User: How can a nanobody grip a site where exposed strand backbone and charged side chains lie beside a partly greasy helix? The target is a bacterial STAS domain-containing protein.

Target sequence: MFRVKQVRDVSVIDTEGELSRNNMHIFENILEHLSQSDCRNVVLNLGKLRHLDYRLVQRIVDRVIQFQCDGGDLKMANASMYIRQILQAMGVEEEMYGTVEEALLSFLQGEPSGELQ

Starting nanobody: QVQLQESGGGLVQAGGSLRLSCAASGRTASILNMGWFRQAPGKEREFVAAVSLIDGSTYYADSVKGRFTISRDNAKNTVFLQMNSLKPEDTAVYYCAGANNVYDPRIEENYDYWGKGTQVTVSS

This is the structural model for those sequences.
């Protein structure tokens, strides 16, 4: 289950439920759509993700590298301990943000979206 | 932050054709599905057609299959509804809608943005 919203020039992808072989292509299509729309800075919000197929972790890492090579970044945020442990066991380490707000601030965009009011 | 503008509505005789357009503007990169709904006087708004902007999959209500075709431009900012073999029962206000999610695009409640609608009237 995926939803996209924009906070200034950053796209936030909310993930809910599972990320599995059945829906990984949907996630990758969203990333391609954002790239084609010149959205280079993306946050993957893992806060409602309950299951991650560990065999997909390398594909996620490949997309992070692709965004970095294209002059942006794909940052991960808000992972539960369970999801974080899967990512760490598969060799993913740095750039794990505790909150979406921290990930947004790391792009040096200024205020979090709540402070724009 | 997204504006949707329908065009192309009007009066047409039964058996005729009409093409609706919906132009999206604003922060359109987050739109993942676009669709058409319609509402006849005294009836609830009903699904007509939708297209995924991330993979091009299309969806149609049974009442319009084979007669209506949804399509999009290469920039994904405009969708079209080609309506052929129109019937008086197709008379309605047609609304364009956009969704920031990948939920079922046939479900009205999954849409975040709505146009103001365009009238289609099919006379016998």
């Amino acid at each position: 289950m995926f939803r996209v919203k924009q906070v200034r020039d950053v796209s936030v992808i909310d993930t809910e439920g599972e990320l599995s072989r059945n829906n990984m292509h949907i996630f990758e299509n969203i990333l391609e759509h954002l790239s084609q729309s010149d959205c280079r800075n993306v946050v993957l919000n893992l806060g409602k993700l309950r299951h991650l197929d560990y065999r997909l972790v390398q594909r996620i890492v490949d997309r992070v590298i692709q965004f970095q090579c294209d002059g942006g970044d794909l940052k991960m945020a808000n992972a539960s301990m369970y999801i974080r442990q899967i990512l760490q066991a598969m060799g993913v380490e740095e750039e794990m943000y505790g909150t979406v707000e921290e990930a947004l601030l790391s792009f040096l965009q200024g205020e979090p979206s709540g402070e724009l009011q | 932050q997204v504006q949707l503008q329908e065009s192309g509505g009007g009066l047409v005789q039964a058996g005729g054709s009409l093409r609706l357009s919906c132009a999206a503007s604003g922060r359109t990169a987050s739109i993942l599905n676009m669709g058409w709904f319609r509402q006849a006087p005294g009836k609830e708004r009903e699904f007509v057609a939708a297209v995924s902007l991330i993979d091009g999959s299309t969806y149609y209500a049974d009442s319009v299959k084979g007669r209506f075709t949804i399509s999009r431009d290469n920039a994904k900012n405009t969708v079209f509804l080609q309506m052929n073999s129109l019937k008086p029962e197709d008379t309605a206000v047609y609304y364009c809608a956009g969704a920031n999610n990948v939920y079922d695009p046939r479900i009205e409640e999954n849409y975040d943005y709505w146009g103001k609608g365009t009238q289609v009237t099919v006379s016998s």

Model: It has to cover the greasy surface while giving the polar groups partners to replace the water they lose. All structures and binding effects here are computed from a model of the interface, not measured. Numbering runs sequentially along each chain, not by an antibody scheme.

User: What happens with asparagine in place of Ala29 and leucine in place of Ile31 in the nanobody's CDR1? Both original residues hydrogen-bond to target His33 through their backbones.

Model: Computed binding goes down, so the starting design remains the running best. Leu31 keeps its bond, but the binder's new asparagine loses its own and only grazes target Gln6, His33, Leu34, Ser37 and Cys39. The amide may fit poorly there, though the two replacements cannot be judged separately.

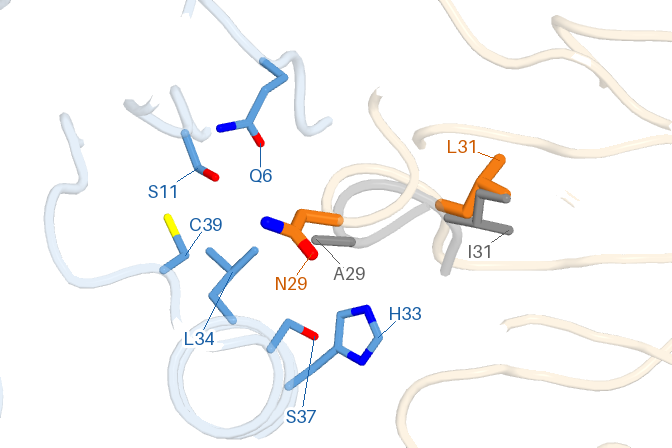
Asparagine at 29 and leucine at 31 near target Gln6, His33, Leu34 and Ser37, with old side chains gray, new ones orange and target residues blue. Dashes in these pictures mark polar contacts in a single prediction; the discussion ignores those that don't recur across predictions.

User: How about phenylalanine in place of Ser30, a CDR1 residue resting against target Val4?

Model: That brings a large predicted loss. The ring reaches target Val4, Gln6, Ser11, Leu34 and Cys39, while binder Ile31 loses its backbone bond to His33. Wedging so much bulk between strand and helix probably displaces the loop, despite the wider contact.

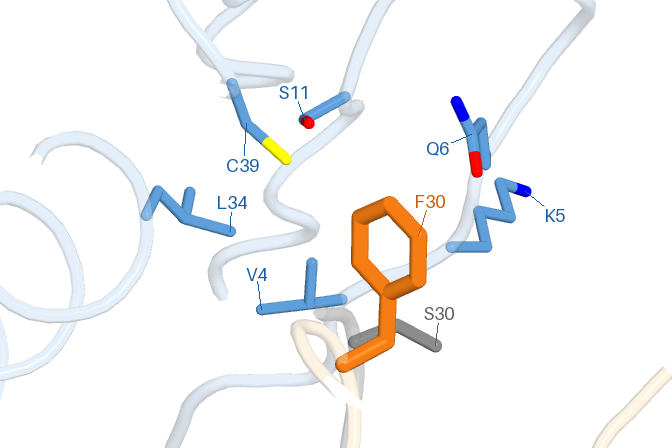
Phenylalanine at 30 among target Val4, Gln6, Ser11, Leu34 and Cys39.

User: In CDR2, Asp55 just brushes target Asn29. What does valine in its place do?

Model: It lowers computed binding. Valine makes only glancing contact with target Ile26 and Asn29, although binder Ile54 gains a backbone hydrogen bond to Asn29. The contacts do not explain the loss; perhaps this exposed spot suits a polar residue.

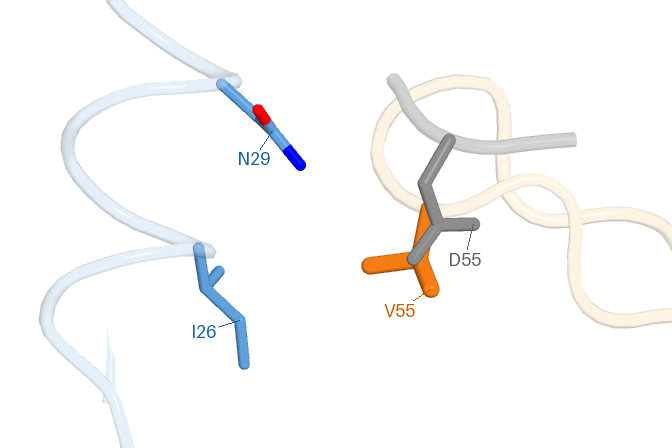
Valine at 55 beside target Ile26 and Asn29.

User: Consider asparagine in place of both Arg27 and Leu53. The CDR1 arginine lies against target Arg8 and hydrogen-bonds to its backbone, while the CDR2 leucine skims His33.

Model: Computed binding is about level, and the running best stays. Asn27 settles against target Gln6, and Asn53 still skims His33. Binder Ile31 loses its His33 bond, while Asn100 gains hydrogen bonds to target Arg3 and the Val4 backbone. These changes may offset one another, and the Arg8 contact looks dispensable.

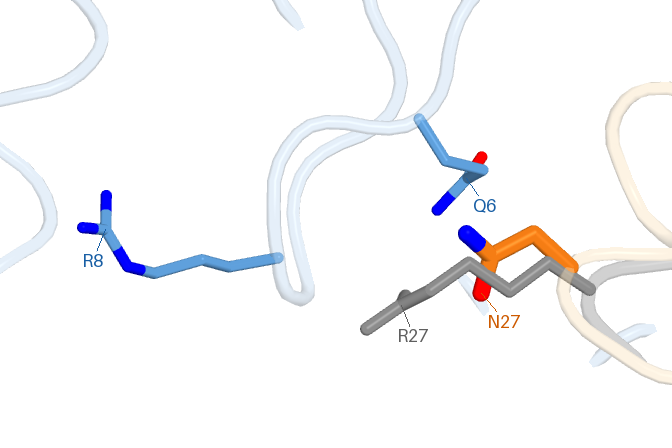
Asparagine at 27 with target Gln6 and Arg8.

User: And valine in place of Ala29, whose backbone bonds to target His33, with phenylalanine in place of Leu53, which lightly touches that histidine?

Model: The pair gives a predicted loss. Val29 keeps the bond and adds contact with target Gln6 and Ser37, while Phe53 stays peripheral. Valine may crowd its polar neighbours, or the ring may add greasy surface with little to cover.

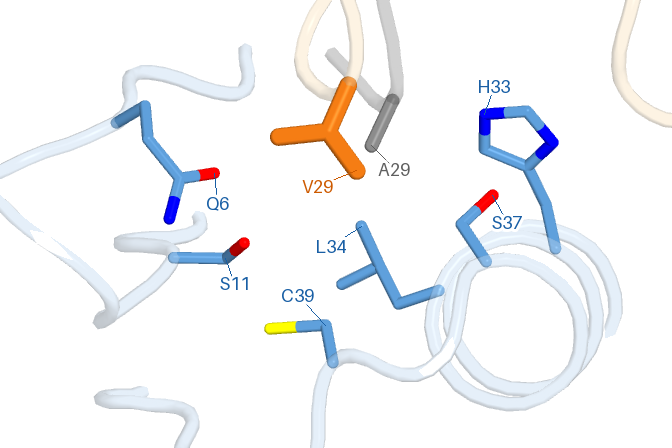
Valine at 29 near target Gln6, His33 and Ser37.

User: Tyr103 in CDR3 leans on target Met1. What follows from arginine in its place?

Model: Computed binding goes up, and this design becomes the running best. Arg103 keeps the Met1 contact, plausibly through its long hydrocarbon stem, despite approaching the like charge of target Arg3. Binder Asn100 now lies against Arg3 and hydrogen-bonds to it and to the Val4 backbone. CDR3 may sit better along the strand, but those bonds also appear in designs without a predicted gain, so they are at most a partial explanation.

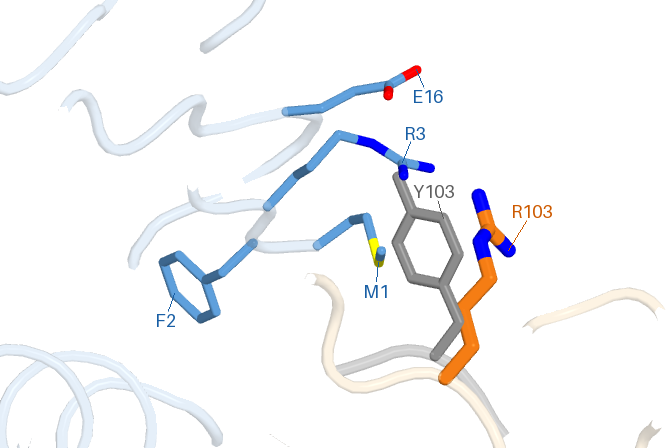
Arginine at 103 with target Met1, Phe2, Arg3 and Glu16.

User: What of aspartate in place of Ile54, with tyrosine in place of Asp55? The isoleucine covers Asn29, Ile30 and His33 on the target helix, and Asp55 grazes Asn29.

Model: The predicted loss is large. The model finds no reliable placement for this nanobody, so new contacts cannot be described. Pressing a charge against Ile30 would be costly, a likely cause, though the tyrosine may contribute.

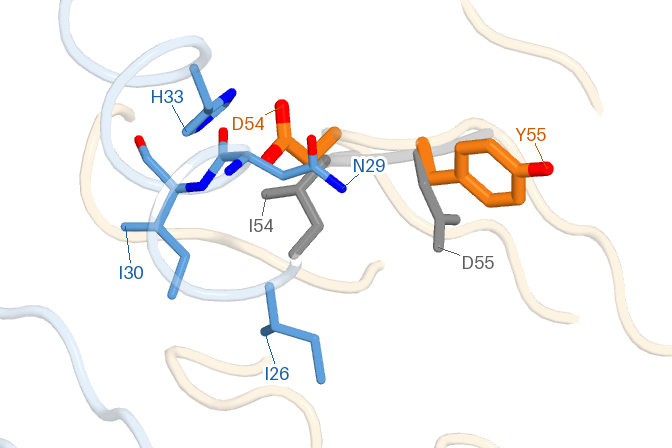
Aspartate at 54 and tyrosine at 55, laid onto the earlier design's pose beside target Ile26, Asn29, Ile30 and His33.

User: Suppose threonine goes in place of Ile31, whose backbone bonds to target His33, and aspartate in place of Asn100, which engages Arg3 and Val4?

Model: There is essentially no predicted change, and neither is carried forward. Thr31 retains the His33 bond. Asp100 keeps the backbone-to-backbone bond with Val4 but gives up the other contacts, forming no salt bridge with Arg3. The backbone seems to matter more than the side chain at both positions.

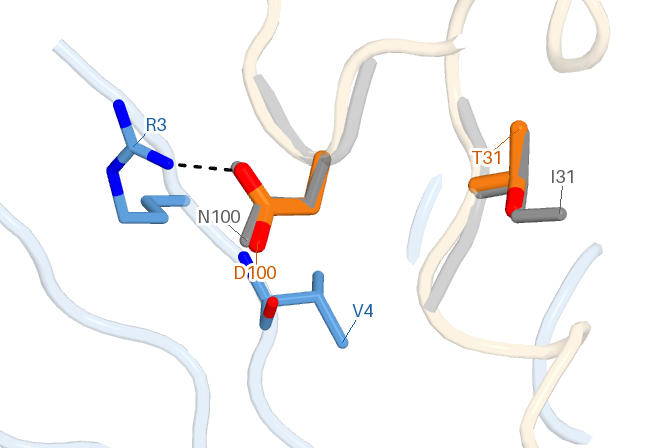
Aspartate at 100 and threonine at 31, with target Arg3 and Val4.

User: How does the design fare with histidine in place of Ser30, which touches target Val4, and arginine in place of Asn101, which touches Arg3?

Model: Computed binding falls sharply. His30 still meets Val4, Arg101 puts a positive charge against Arg3, and binder Val102 loses its side-chain contact with target Phe2. Repulsion, crowding by another ring at 30, or both could be responsible.

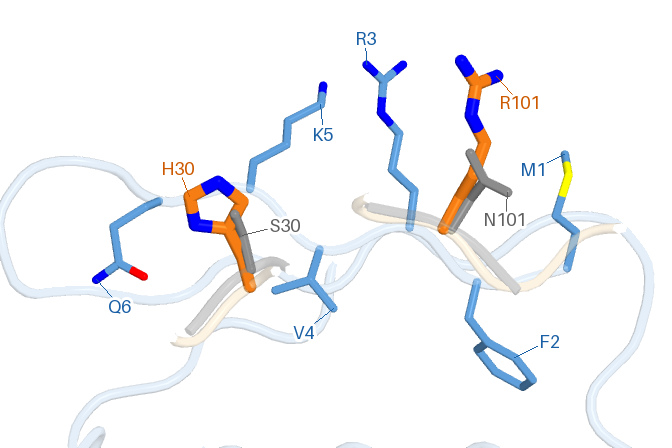
Histidine at 30 and arginine at 101 along target residues Met1 to Gln6.

User: What about leucine in place of Ile54, which sits over target Asn29, Ile30 and His33?

Model: Computed binding holds roughly steady, and isoleucine stays. Leucine covers the same residues, suggesting that this patch accepts a hydrophobic side chain of that size with either branching pattern.

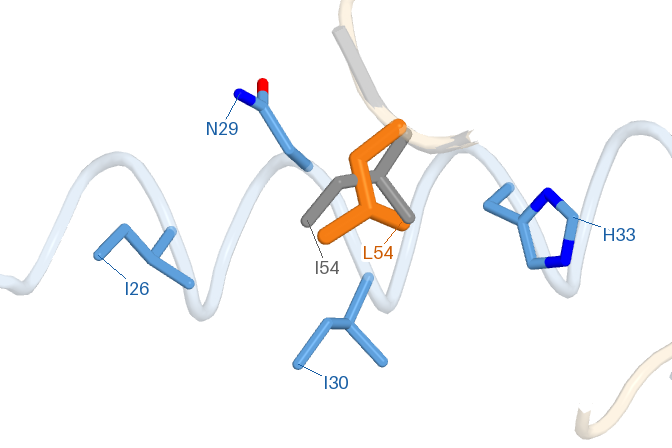
Leucine at 54 against target Ile26, Asn29, Ile30 and His33.

User: Take threonine in place of Ser30 and valine in place of Ile31. The serine contacts target Val4, and the isoleucine's backbone bonds to His33.

Model: Together they yield a predicted gain and join Arg103 in the running best. Thr30 extends along target Val4, Lys5 and Gln6, and Val31 preserves the His33 bond, though binder Asn100 gives up its extra bond to the Val4 backbone. Threonine's added methyl may fill space too tight for a ring, but neither replacement can be credited alone.

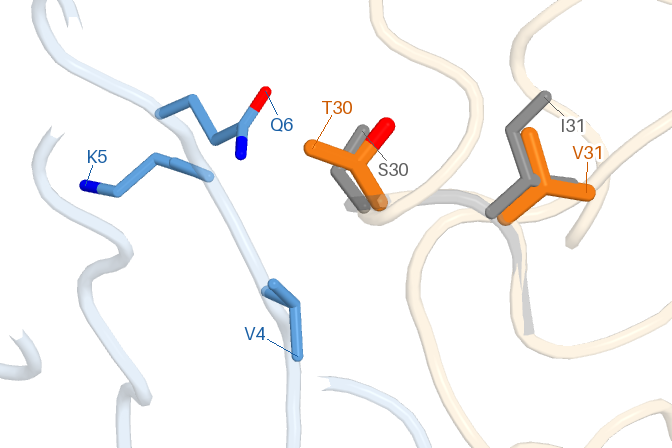
Threonine at 30 and valine at 31 beside target Val4, Lys5 and Gln6.

User: Arg27 now lies against target Gln6 and bonds to its backbone, and Arg103 touches Met1. What comes of tyrosine in place of Arg27 and threonine in place of Arg103?

Model: The result is a predicted loss. Tyr27 still touches Gln6, without the hydrogen bond, and Thr103 still touches Met1. Binder Val102, however, loses its backbone pairing with target Phe2. Since an earlier design gives up Arg27 without predicted cost, loosening of CDR3 is a plausible, though unisolated, cause.

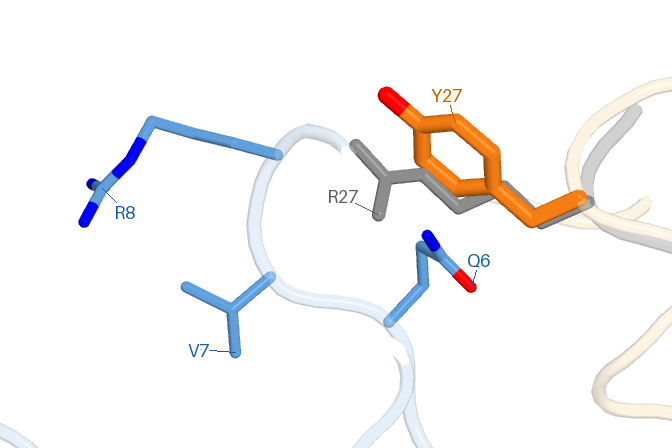
Tyrosine at 27 near target Gln6, Val7 and Arg8.

User: What happens with isoleucine in place of Val102? This CDR3 valine pairs with the backbone of target Phe2 and nestles against Phe2 and Ile26.

Model: Computed binding drops. Isoleucine keeps those contacts and adds target Met1, so no missing interaction accounts for it. Valine may already fill the space, leaving the extra carbon to strain the fit.

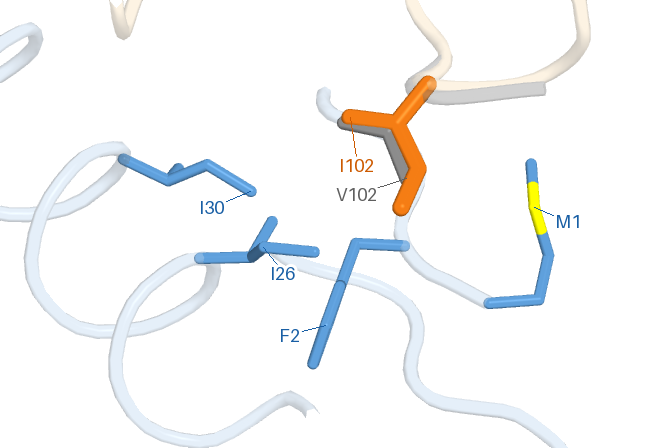
Isoleucine at 102 among target Met1, Phe2, Ile26 and Ile30.

User: And asparagine in place of Ala29, backbone-bonded to target His33, together with phenylalanine in place of Asn101, which rests on Arg3?

Model: A large predicted loss follows. The new asparagine keeps the His33 bond, hydrogen-bonds to target Gln6 and Ser11, and touches Leu34 and Cys39. Phe101 lies against Arg3, but binder Asn100 loses hold of Arg3, and Val102 loses side-chain contact with Phe2. That contact also disappears with arginine at 101, hinting that bulk there disturbs CDR3, although the replacement at 29 may share the blame.

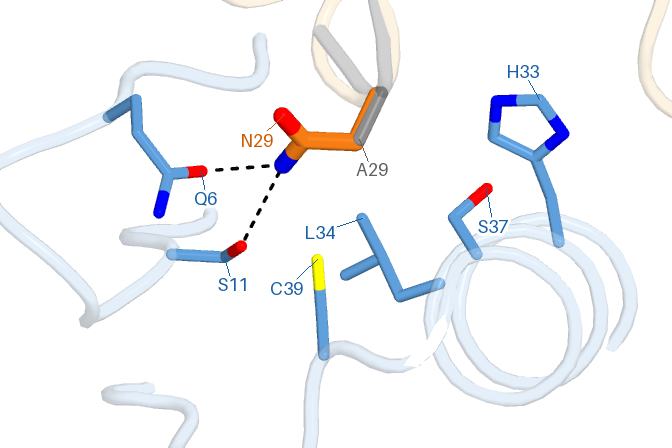
Asparagine at 29 with target Gln6, Ser11, His33, Leu34 and Cys39.

User: What does serine do in place of Ile54, the residue spanning target Asn29, Ile30 and His33?

Model: It sends computed binding down. Serine reaches only Asn29, leaving Ile30 and His33 behind. Given that leucine is tolerated, the likely cause is lost hydrophobic cover on the helix.

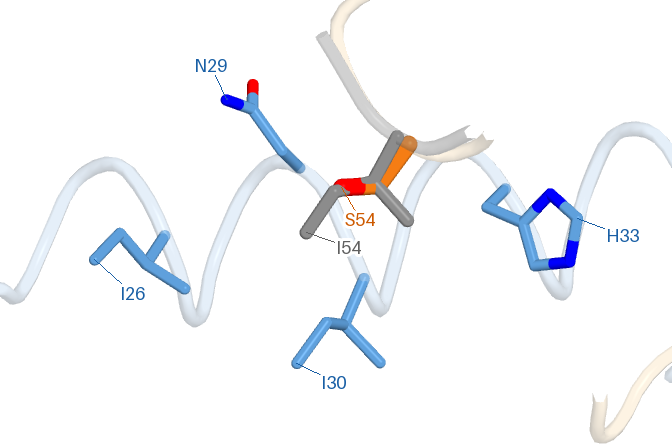
Serine at 54 facing target Ile26, Asn29, Ile30 and His33.

User: Which design comes out best overall?

Model: The one with threonine in place of Ser30, valine in place of Ile31 and arginine in place of Tyr103. It shows a predicted gain over the start, with a confidently modelled interface.

Final nanobody: QVQLQESGGGLVQAGGSLRLSCAASGRTATVLNMGWFRQAPGKEREFVAAVSLIDGSTYYADSVKGRFTISRDNAKNTVFLQMNSLKPEDTAVYYCAGANNVRDPRIEENYDYWGKGTQVTVSS

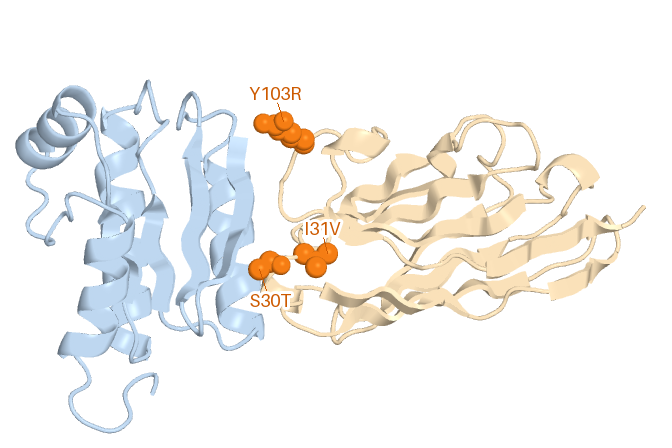
The whole final complex, with the target pale blue, the binder pale orange and side chains that differ from the start as orange spheres.

User: So what does this target want from a binder?

Model: The predictions favor a CDR3 that pairs with the target's first strand, binder positions 100 and 102 bonding backbone to backbone with Val4 and Phe2. They prefer valine at 102 and arginine over tyrosine at 103, with asparagine at 101 and Asp112 forming a salt bridge to target Arg3.

In CDR1 they favor compact residues: alanine at 29, threonine at 30 and valine at 31, with the backbones of 29 and 31 bonding to target His33. Binder Leu32 bridges target Val4 and Ile30, and framework Lys76 hydrogen-bonds to Gln36, though neither is varied here. The helix calls for isoleucine or leucine at binder position 54, and aspartate does better than valine at 55.

The predictions argue against rings at 30, small or charged residues at 54, and extra bulk at 102. Larger residues at 29 and 101 also look unfavorable, though only paired replacements support that. Added contacts often accompany a predicted loss here, so a snug fit that preserves the backbone bonds appears to matter more than reach.